# Substitutions at a nanobody interface with a RelE/StbE-family toxin

## Target and site

The target is a type II toxin-antitoxin system mRNA interferase toxin of the RelE/StbE family, from the Patescibacteria group. The sequence shown may be one domain of it. Toxins of this family cut messenger RNA. The binder is a nanobody. All structures and binding effects here are computed; none is measured.

Target sequence: MRLYFTSHFRRVFKQRCRKNQKLKIKIDRQIDLFQNNISHQSLRVHKLKGERINESAFWIEGNLRIVFVKDKQDLILTDIITHDEY

Starting nanobody, the first baseline: EVQLQESGGGLVQAGGSLRLSCAASGSIRNILQMGWYRQAPGKQREVVAVINSLGETDYVDSVKGRFTISRDNAKNTVYLQMNSLKPEDTAVYYCNVESLRSSDGEEWGKGTLVTVSS

A model of the two together, with the target as the first chain:
Amino acid sequence: MRLYFTSHFRRVFKQRCRKNQKLKIKIDRQIDLFQNNISHQSLRVHKLKGERINESAFWIEGNLRIVFVKDKQDLILTDIITHDEY
Amino acid sequence: EVQLQESGGGLVQAGGSLRLSCAASGSIRNILQMGWYRQAPGKQREVVAVINSLGETDYVDSVKGRFTISRDNAKNTVYLQMNSLKPEDTAVYYCNVESLRSSDGEEWGKGTLVTVSS
């Protein structure tokens, strides 16, 4: 699977990881796990609802999730959200 | 660590062209964005052009239509084609790479001097 990052993902990643190296390391590890096994149970992968029906999310830590779209062999990471942002 | 090697700077007449290259090596997984910045004497470093992993680009207004950023994902190399150069483009140009694994979130090249004479 090829991994791509949108400009929005980049901006949110930088904002959330500002002075938070532990979160940055956790995000990196979760992305590696996701890239190697998209169906790993610890990622708690699920589809989003409503307007984001074509998007899915996987778990990072606490209430944080990464939003992605799967397009054939491509995984496009688009956002980092909290669970409360449904 | 990501290591950056820049090339392509030099002296050129106004109206001329240059192509800058920057190769990234080392721990280069999961690059978010690559780009070029410049710093003219007495000014702050400013963004010139950026490109993300999807190939989406953005430019500072003063270079739109004259400069083109591109990348080769297989080589982790970013290019800046600079056409119709003007004396106000004279600056040190810096390569920048942002990745998930960089300790500060980004890495900078040493810079390459571009001088545009009238």
């Amino acid at each position: 699977m090829r991994l791509y990052f949108t400009s929005h993902f980049r901006r949110v990643f930088k904002q959330r990881c500002r002075k938070n190296q532990k979160l940055k390391i956790k995000i990196d590890r979760q992305i590696d796990l996701f890239q190697n096994n998209i169906s790993h149970q610890s990622l708690r992968v699920h589809k989003l609802k409503g307007e984001r029906i074509n998007e899915s999310a996987f778990w990072i830590e606490g209430n944080l999730r990464i939003v992605f779209v799967k397009d054939k062999q491509d995984l496009i990471l688009t956002d980092i959200i909290t669970h409360d942002e449904y | 660590e990501v290591q950056l090697q820049e090339s392509g700077g030099g002296l050129v007449q106004a109206g001329g062209s240059l192509r800058l290259s920057c190769a990234a090596s080392g721990s280069i997984r999961n690059i978010l964005q690559m780009g070029w910045y410049r710093q003219a004497p007495g000014k702050q470093r400013e963004v010139v052009a950026v490109i993300n992993s999807l190939g989406e680009t953005d430019y500072v207004d003063s270079v739109k239509g004259r400069f083109t950023i591109s990348r080769d994902n297989a080589k982790n190399t970013v290019y800046l084609q600079m056409n119709s150069l003007k004396p106000e483009d004279t600056a040190v140009y810096y390569c920048n790479v942002e990745s998930l694994r960089s300790s500060d979130g980004e890495e900078w090249g040493k810079g390459t001097l571009v001088t545009v004479s009238s």

Residues are numbered sequentially along each chain shown. The site combines a greasy surface (the target's L3, Y4, F5, F9, F13, I27, I31 and I76) with basic residues (R10, K14, K24) and acidic ones (D28, D32). In the starting model, the binder's CDR1 places L32 among F5, F9, R10 and F13, and Q33 on R10. CDR2 reaches S7 through N52, the backbone of F5 through S53, and Y4, T6 and I76 through L54. In CDR3, E98 pairs with R10 and K14, L100 lies against F5, F13 and I31, and R101 pairs with D28 and D32.

Each mutant below is compared with the baseline of the moment.

## Mutants

### Q to M at position 33, E to D at position 98, L to I at position 100

Should Q to M at position 33, E to D at position 98 and L to I at position 100 be adopted together, the target will, by prediction, be held far more weakly. The baseline stays. In it, the binder's Q33 hydrogen-bonds to the target's R10, E98 forms salt bridges with R10 and K14, and L100 fills a greasy patch. The mutant settles into no reliable placement, so its own contacts cannot be read. The shorter acid at 98 may reach the basic pair less well, but the three substitutions are not separated.

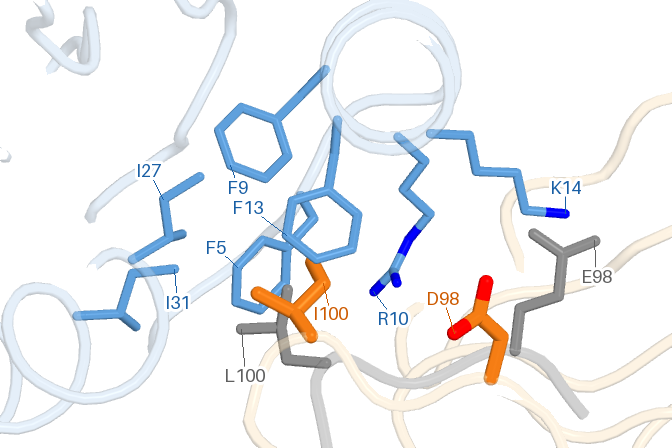
L to I at position 100 and E to D at position 98, old side chains gray and new ones orange, near the target's F5, F9, R10, F13, K14, I27 and I31 in blue. Throughout, dashed lines are the polar contacts of just the one model drawn; a bond that most other predictions lack is treated as absent in the text.

### L to F at position 54, L to F at position 100, G to S at position 105

From what the model says, L to F at position 54, L to F at position 100 and G to S at position 105 together likely diminish binding severely. The baseline stays. There, the binder's L54 lies against the target's Y4, T6 and I76, L100 against F5, F13 and I31, and G105 only grazes K24. No dependable pose emerges for the mutant. Two large rings may be too bulky for spaces that leucine fills, though which substitution does the harm is unresolved.

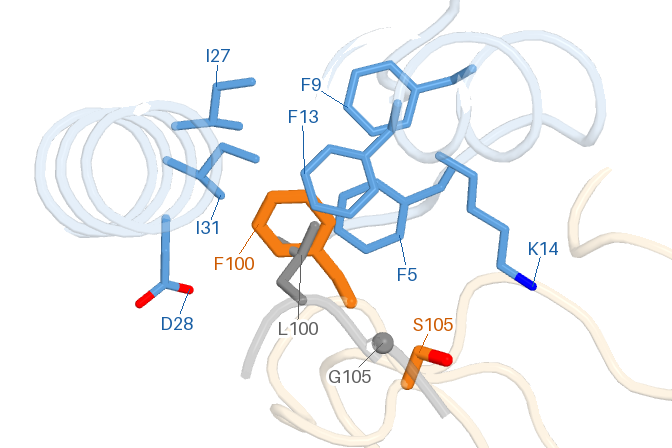
L to F at position 100 and G to S at position 105, near the target's F5, F9, F13, K14, I27, D28 and I31.

### R to E at position 101

It is R to E at position 101 whose consequences for binding are reported here: predicted binding worsens greatly. The baseline stays. Its R101, in CDR3, forms salt bridges with the target's D28 and D32. The model finds no trustworthy arrangement for E101. The likely reason is charge: glutamate would set a negative group against two others.

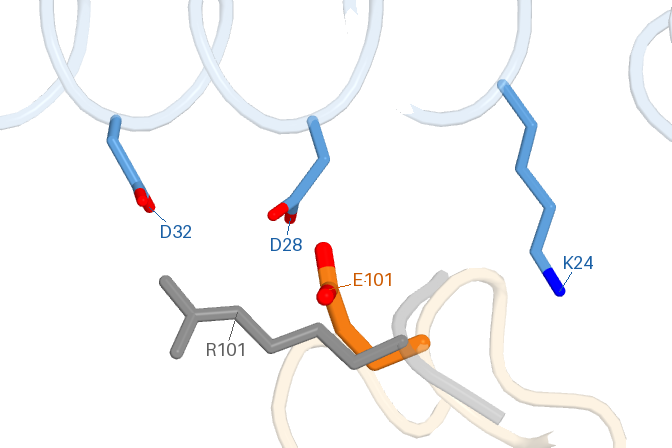
R to E at position 101, laid onto the earlier design's pose, with the target's K24, D28 and D32.

### L to F at position 32, R to K at position 101

The mutant with L to F at position 32 and R to K at position 101, modelled in complex with the target, is seemingly a weaker binder. The baseline stays. F32 touches the same target residues as L32 did (F5, F9, R10 and F13), and K101 keeps the salt bridges to D28 and D32. Elsewhere, the binder's N30 gains a hydrogen bond to the target's Q35, while L100 gains D28 and loses F5. These modest shifts do not clearly explain the loss, and neither substitution can be singled out.

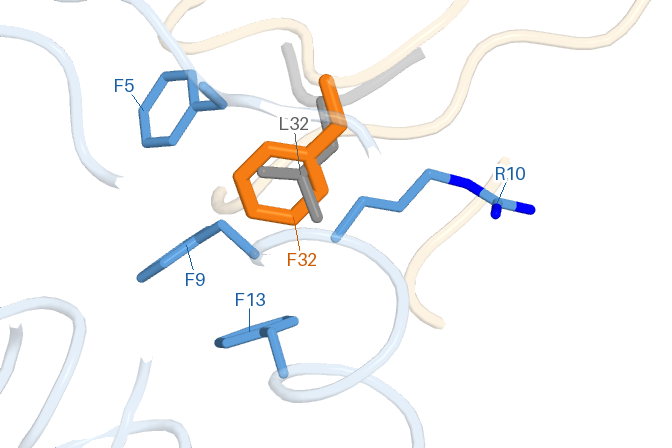
L to F at position 32, with the target's F5, F9, R10 and F13.

### R to Y at position 101

Should R to Y at position 101 be adopted, the target will, by prediction, be held far more weakly. The baseline stays. Tyrosine carries no positive charge to answer the target's D28 and D32, which R101 engages through salt bridges; that probably accounts for the loss. No settled pose is available to show what Y101 would touch instead.

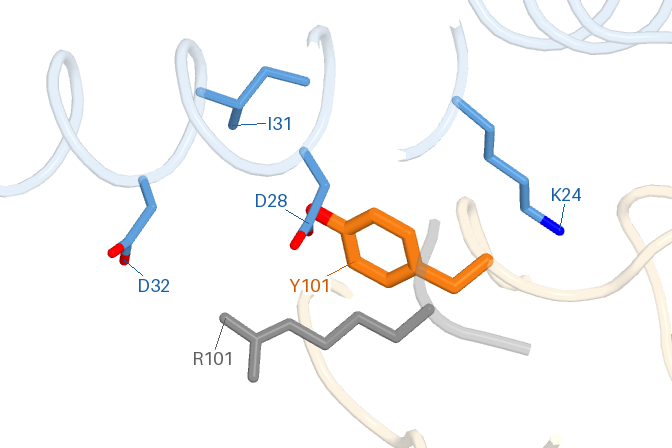
R to Y at position 101, with the target's K24, D28, I31 and D32.

### L to I at position 100

From what the model says, L to I at position 100 likely enhances binding. This mutant becomes the baseline. The binder's I100 keeps L100's contacts with the target's F5, F13 and I31 and adds one with D28. The side chain stays greasy and of the same size, so its different branching may simply suit this patch better.

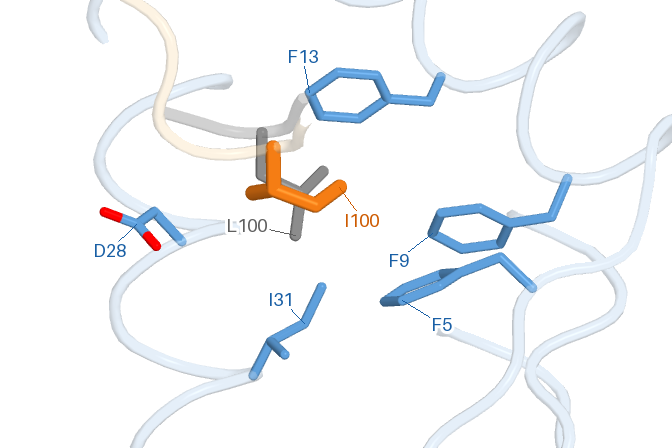
L to I at position 100, with the target's F5, F9, F13, D28 and I31.

### R to K at position 29

It is R to K at position 29 whose consequences for binding are reported here: predicted binding holds, about level with the baseline, which stays. The binder's R29, in CDR1, forms a salt bridge with the target's D32, and K29 does the same. Keeping the positive charge is plausibly enough here.

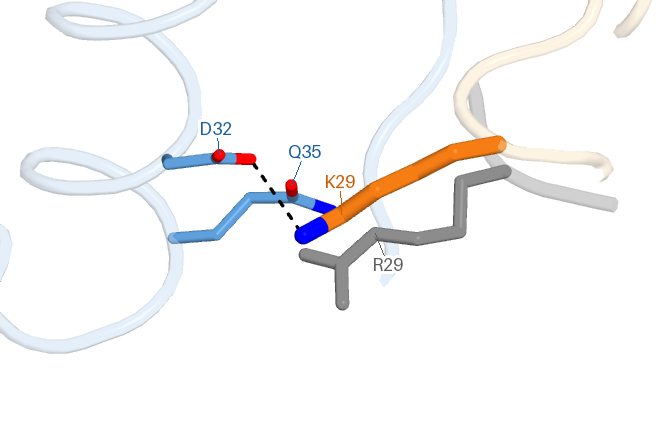
R to K at position 29, with the target's D32 and Q35.

### N to Y at position 30, N to E at position 52

The mutant with N to Y at position 30 and N to E at position 52, modelled in complex with the target, is seemingly a stronger binder. It becomes the baseline. In CDR1, N30 touches F5 and hydrogen-bonds to Q35. Y30 spreads over the target's L3, F5, D28, I31 and D32, with hydrogen bonds to D32 and Q35. In CDR2, E52 rests against S7 but loses N52's hydrogen bond to it. Some contacts disappear: S53 trades Y4 for F5, I100 leaves F5, and S103 gives up a backbone hydrogen bond to K24. The larger, aromatic yet polar tyrosine probably contributes, but the two substitutions arrive together.

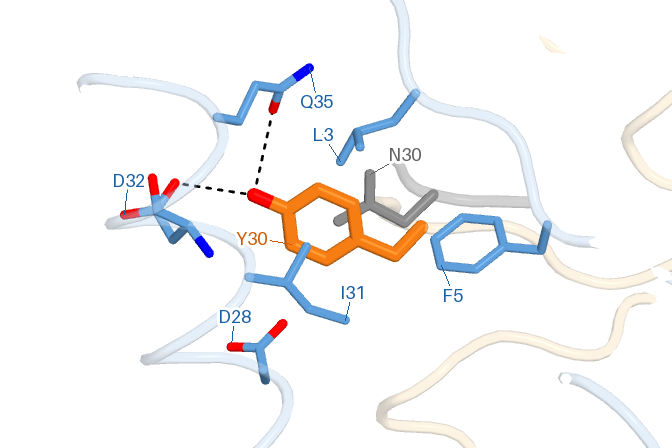
N to Y at position 30, with the target's L3, F5, D28, I31, D32 and Q35.

### L to M at position 54, I to L at position 100, S to G at position 102

Should L to M at position 54, I to L at position 100 and S to G at position 102 be adopted together, the target will, by prediction, be held more weakly. The baseline stays. M54 actually gains contacts, adding the target's F5 and I76 to Y4 and T6. L100 recovers F5 but gives up F9, I27 and D28, and G102 loses the backbone hydrogen bond that S102 makes to K24. Those losses may outweigh the gains, with no one substitution identified as the cause.

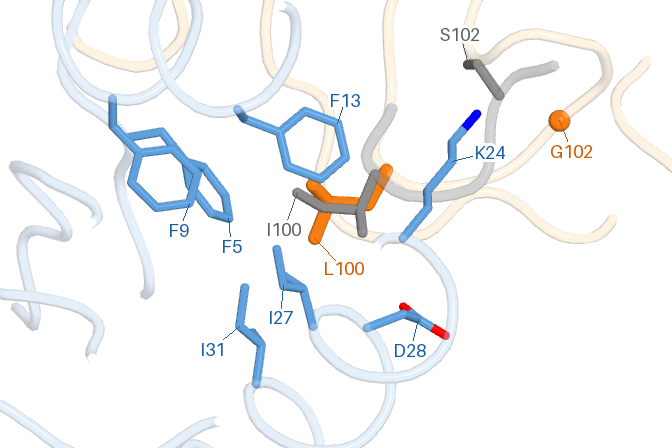
I to L at position 100 and S to G at position 102, with the target's F5, F9, F13, K24, I27, D28 and I31.

### R to K at position 29, L to F at position 32, L to G at position 54

From what the model says, R to K at position 29, L to F at position 32 and L to G at position 54 together likely diminish binding severely. The baseline stays. K29 keeps a salt bridge with the target's D32 but loses the one R29 now also makes with D28. F32 matches L32's contacts. G54 has no side chain to cover Y4 and T6, perhaps the plainest deficit. Hydrogen bonds from Y30 to Q35 and from Q33 to R10 also vanish, and I100 swaps I31 for F5. The shares of blame remain unknown.

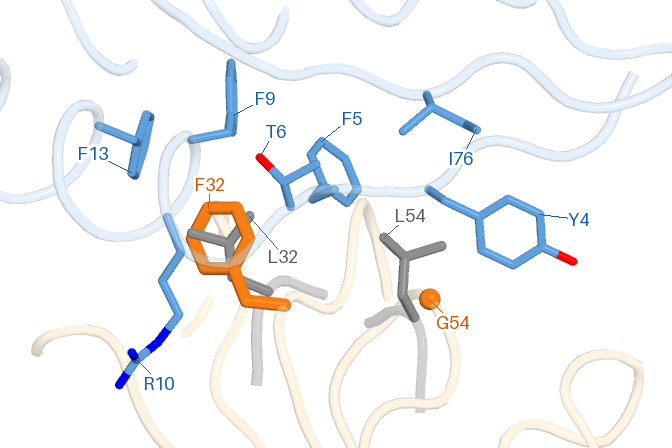
L to F at position 32 and L to G at position 54, with the target's Y4, F5, T6, F9, R10, F13 and I76.

### L to I at position 32

It is L to I at position 32 whose consequences for binding are reported here: predicted binding worsens. The baseline stays. The binder's I32 still meets the target's F5, R10 and F13 but loses F9, while I100 gains F5. Both side chains are greasy and equal in size, so the lost contact with F9, a matter of shape, is the likeliest reason.

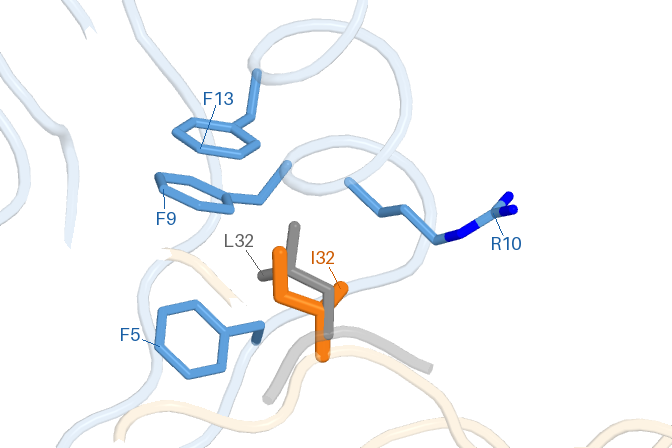
L to I at position 32, with the target's F5, F9, R10 and F13.

### Y to R at position 30

The mutant with Y to R at position 30, modelled in complex with the target, is seemingly a weaker binder. The baseline stays. R30 forms salt bridges with the target's D28 and D32 and keeps a hydrogen bond to Q35, along with contacts to L3, F5 and I31. What goes is the aromatic ring, together with Y30's hydrogen bonds to D32. The added charge apparently does not make up for them.

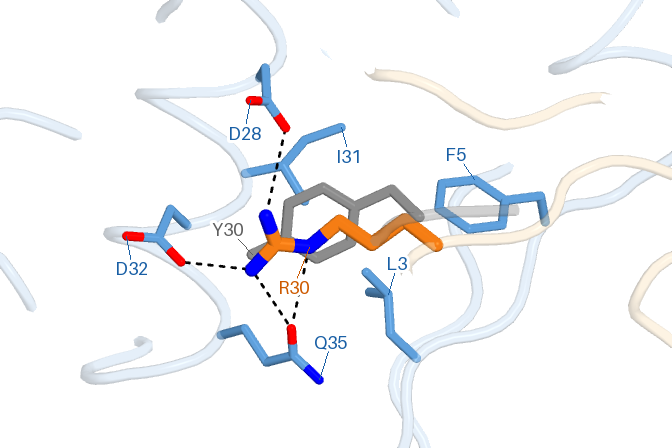
Y to R at position 30, with the target's L3, F5, D28, I31, D32 and Q35.

### S to I at position 53

Should S to I at position 53 be adopted, the target will, by prediction, be held far more weakly. The baseline stays. The binder's S53, in CDR2, hydrogen-bonds to the backbone of the target's F5. I53 touches both Y4 and F5, and I100 gains F5, yet the hydrogen bond is gone. A bulky side chain that cannot form it seems a poor exchange.

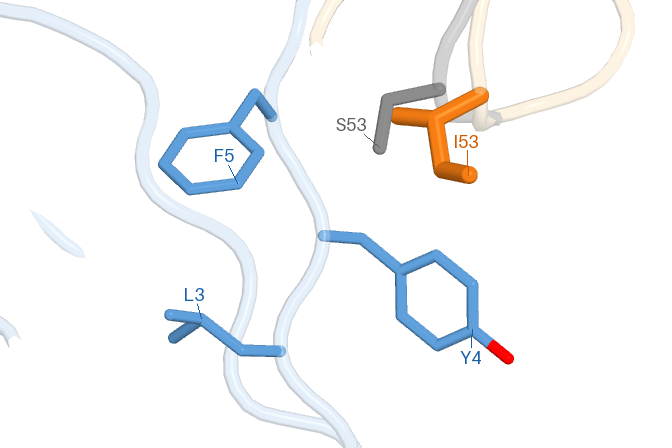
S to I at position 53, with the target's L3, Y4 and F5.

### Q to M at position 33

From what the model says, Q to M at position 33 likely has little or no effect on binding. The baseline stays. M33 gives up the hydrogen bond to the target's R10 but still lies against it. Elsewhere, the binder's D104 gains a hydrogen bond to the backbone of K19. The retained contact with R10 may be what matters most at this position.

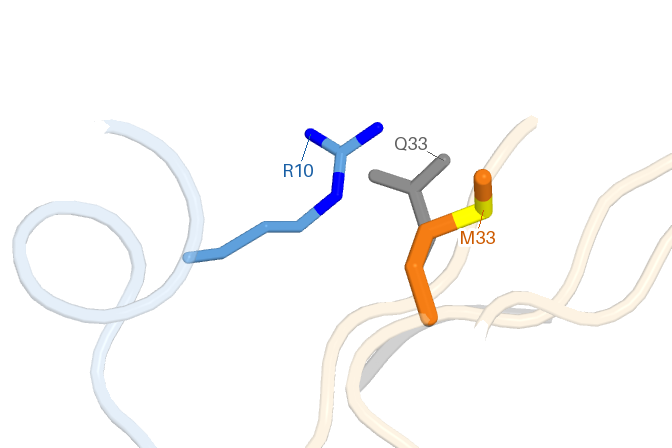
Q to M at position 33, with the target's R10.

### E to N at position 52, E to I at position 56, E to Y at position 106

It is E to N at position 52, E to I at position 56 and E to Y at position 106 whose consequences for binding are reported here: predicted binding worsens greatly. The baseline stays. E52 rests on the target's S7, E56 has no lasting contact, and E106 only brushes K14. The mutant yields no pose worth reading. Removing three negative charges from a binder that faces several basic residues may hurt, but the contacts alone do not explain so large a loss.

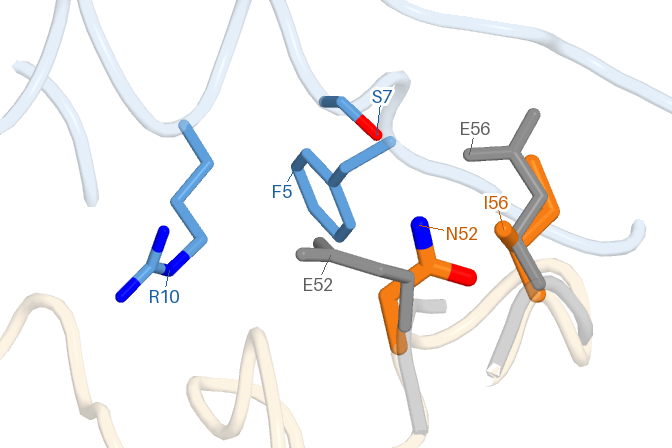
E to N at position 52 and E to I at position 56, laid onto the earlier design's pose, with the target's F5, S7 and R10.

### S to G at position 53

The mutant with S to G at position 53, modelled in complex with the target, is seemingly a weaker binder. The baseline stays. G53 has only glancing contact with the target's Y4 and F5. Without a side chain, it cannot make S53's hydrogen bond to the backbone of F5, which is probably the reason.

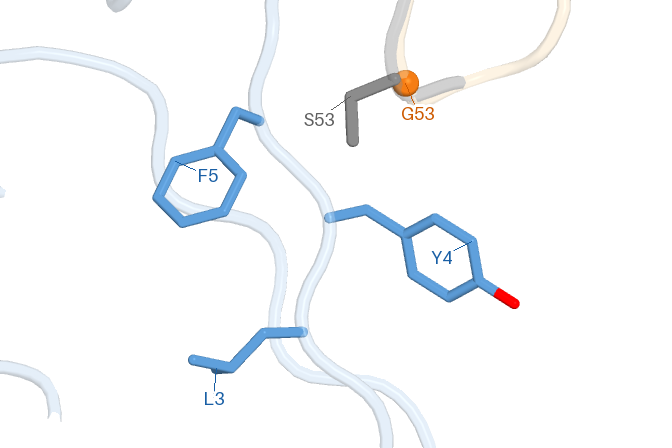
S to G at position 53, with the target's L3, Y4 and F5.

### R to K at position 29, S to P at position 103, D to T at position 104

Should R to K at position 29, S to P at position 103 and D to T at position 104 be adopted together, the target will, by prediction, be held more tightly. This mutant becomes the baseline. The contacts do not readily explain why. K29 loses R29's salt bridges with D28 and D32, P103 merely skims Q21 and K24, and T104 gives up D104's slight contact with K24. Elsewhere, the binder's R101 gains a salt bridge with D32, and I100 exchanges I31 for F5. Credit stays with the trio.

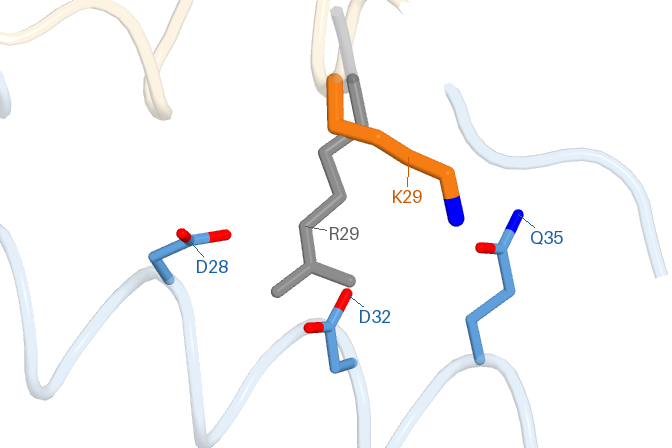
R to K at position 29, with the target's D28, D32 and Q35.

### E to Y at position 52, L to G at position 54, E to D at position 98

From what the model says, E to Y at position 52, L to G at position 54 and E to D at position 98 together likely diminish binding severely. The baseline stays. It relies on E52 against the target's S7, L54 against Y4 and T6, and E98 in salt bridges with R10 and K14. The mutant has no credible placement. Losing the greasy side chain at 54 may contribute, but the effects cannot be divided.

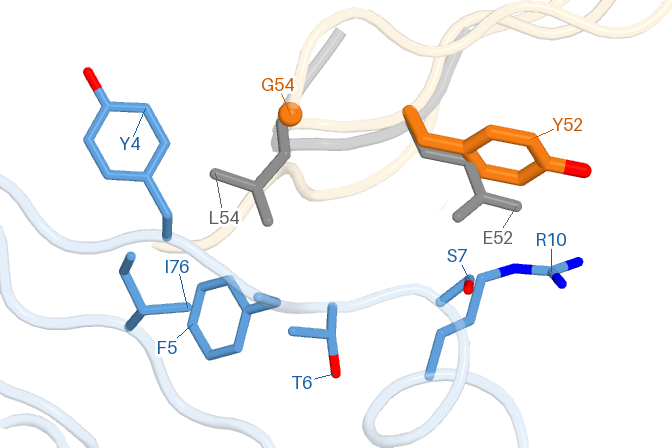
L to G at position 54 and E to Y at position 52, laid onto the earlier design's pose, with the target's Y4, F5, T6, S7, R10 and I76.

### Y to R at position 30, E to R at position 52, P to A at position 103

It is Y to R at position 30, E to R at position 52 and P to A at position 103 whose consequences for binding are reported here: predicted binding worsens greatly. The baseline stays. R30 again finds salt bridges with the target's D28 and D32, and A103 gains a backbone hydrogen bond to K24. R52, however, sits near R10, where like charges probably repel. The three are not tested apart in this background.

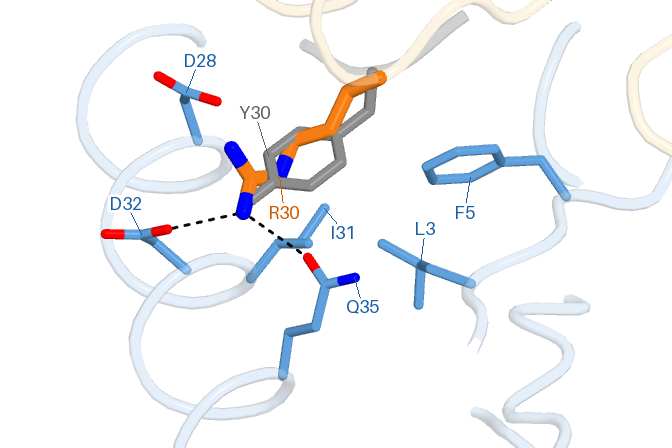
Y to R at position 30, with the target's L3, F5, D28, I31, D32 and Q35.

## Final design

The best design is the mutant that introduces K29, P103 and T104, which also carries Y30, E52 and I100 from earlier baselines. It is predicted to bind far better than the starting nanobody, and its modelled interface is a confident one.

Final nanobody: EVQLQESGGGLVQAGGSLRLSCAASGSIKYILQMGWYRQAPGKQREVVAVIESLGETDYVDSVKGRFTISRDNAKNTVYLQMNSLKPEDTAVYYCNVESIRSPTGEEWGKGTLVTVSS

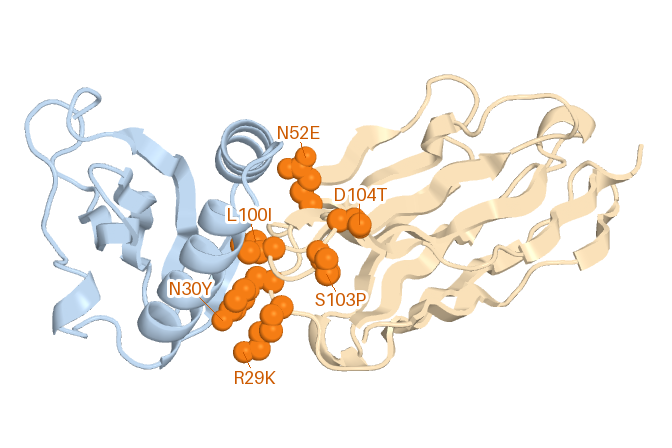
The whole final complex, target in pale blue and binder in pale orange, with side chains that differ from the start as orange spheres.

## What this target wants from a binder

The predictions favor greasy side chains of the right shape for the target's hydrophobic surface. At position 32, leucine is preferred to isoleucine; phenylalanine appears only in weaker combinations. At position 100, isoleucine improves on leucine when tested alone, while phenylalanine is seen only in a failing set. Position 54 seems to need a greasy side chain, since both sets containing glycine fare very badly, but no substitution there is tested alone.

Charge must match its surroundings. Arginine at 101 faces D28 and D32, and glutamate or tyrosine there is strongly disfavored. Lysine keeps the salt bridges, but its only test includes another substitution. Glutamate at 98 faces R10 and K14; aspartate occurs only in failing sets, so caution is reasonable but the case is unproven. At 52, glutamate arrives within an improving pair, and arginine, tyrosine and asparagine replace it only within failing sets.

Position 30 favors tyrosine, whose ring and polar group serve a mixed greasy and acidic patch better than arginine does. Position 53 favors serine, small and able to hydrogen-bond to the backbone of F5; glycine loses that bond, and isoleucine is worse still. Positions 29 and 33 are more forgiving: lysine at 29 and methionine at 33 each leave predicted binding about level when tested alone. Proline at 103 and threonine at 104 belong to an improving trio, but their separate worth is unknown.

Above all, the predictions advise against reversing or removing the charge at 101 and against giving up the serine at 53. They also show that added contacts do not guarantee a better binder.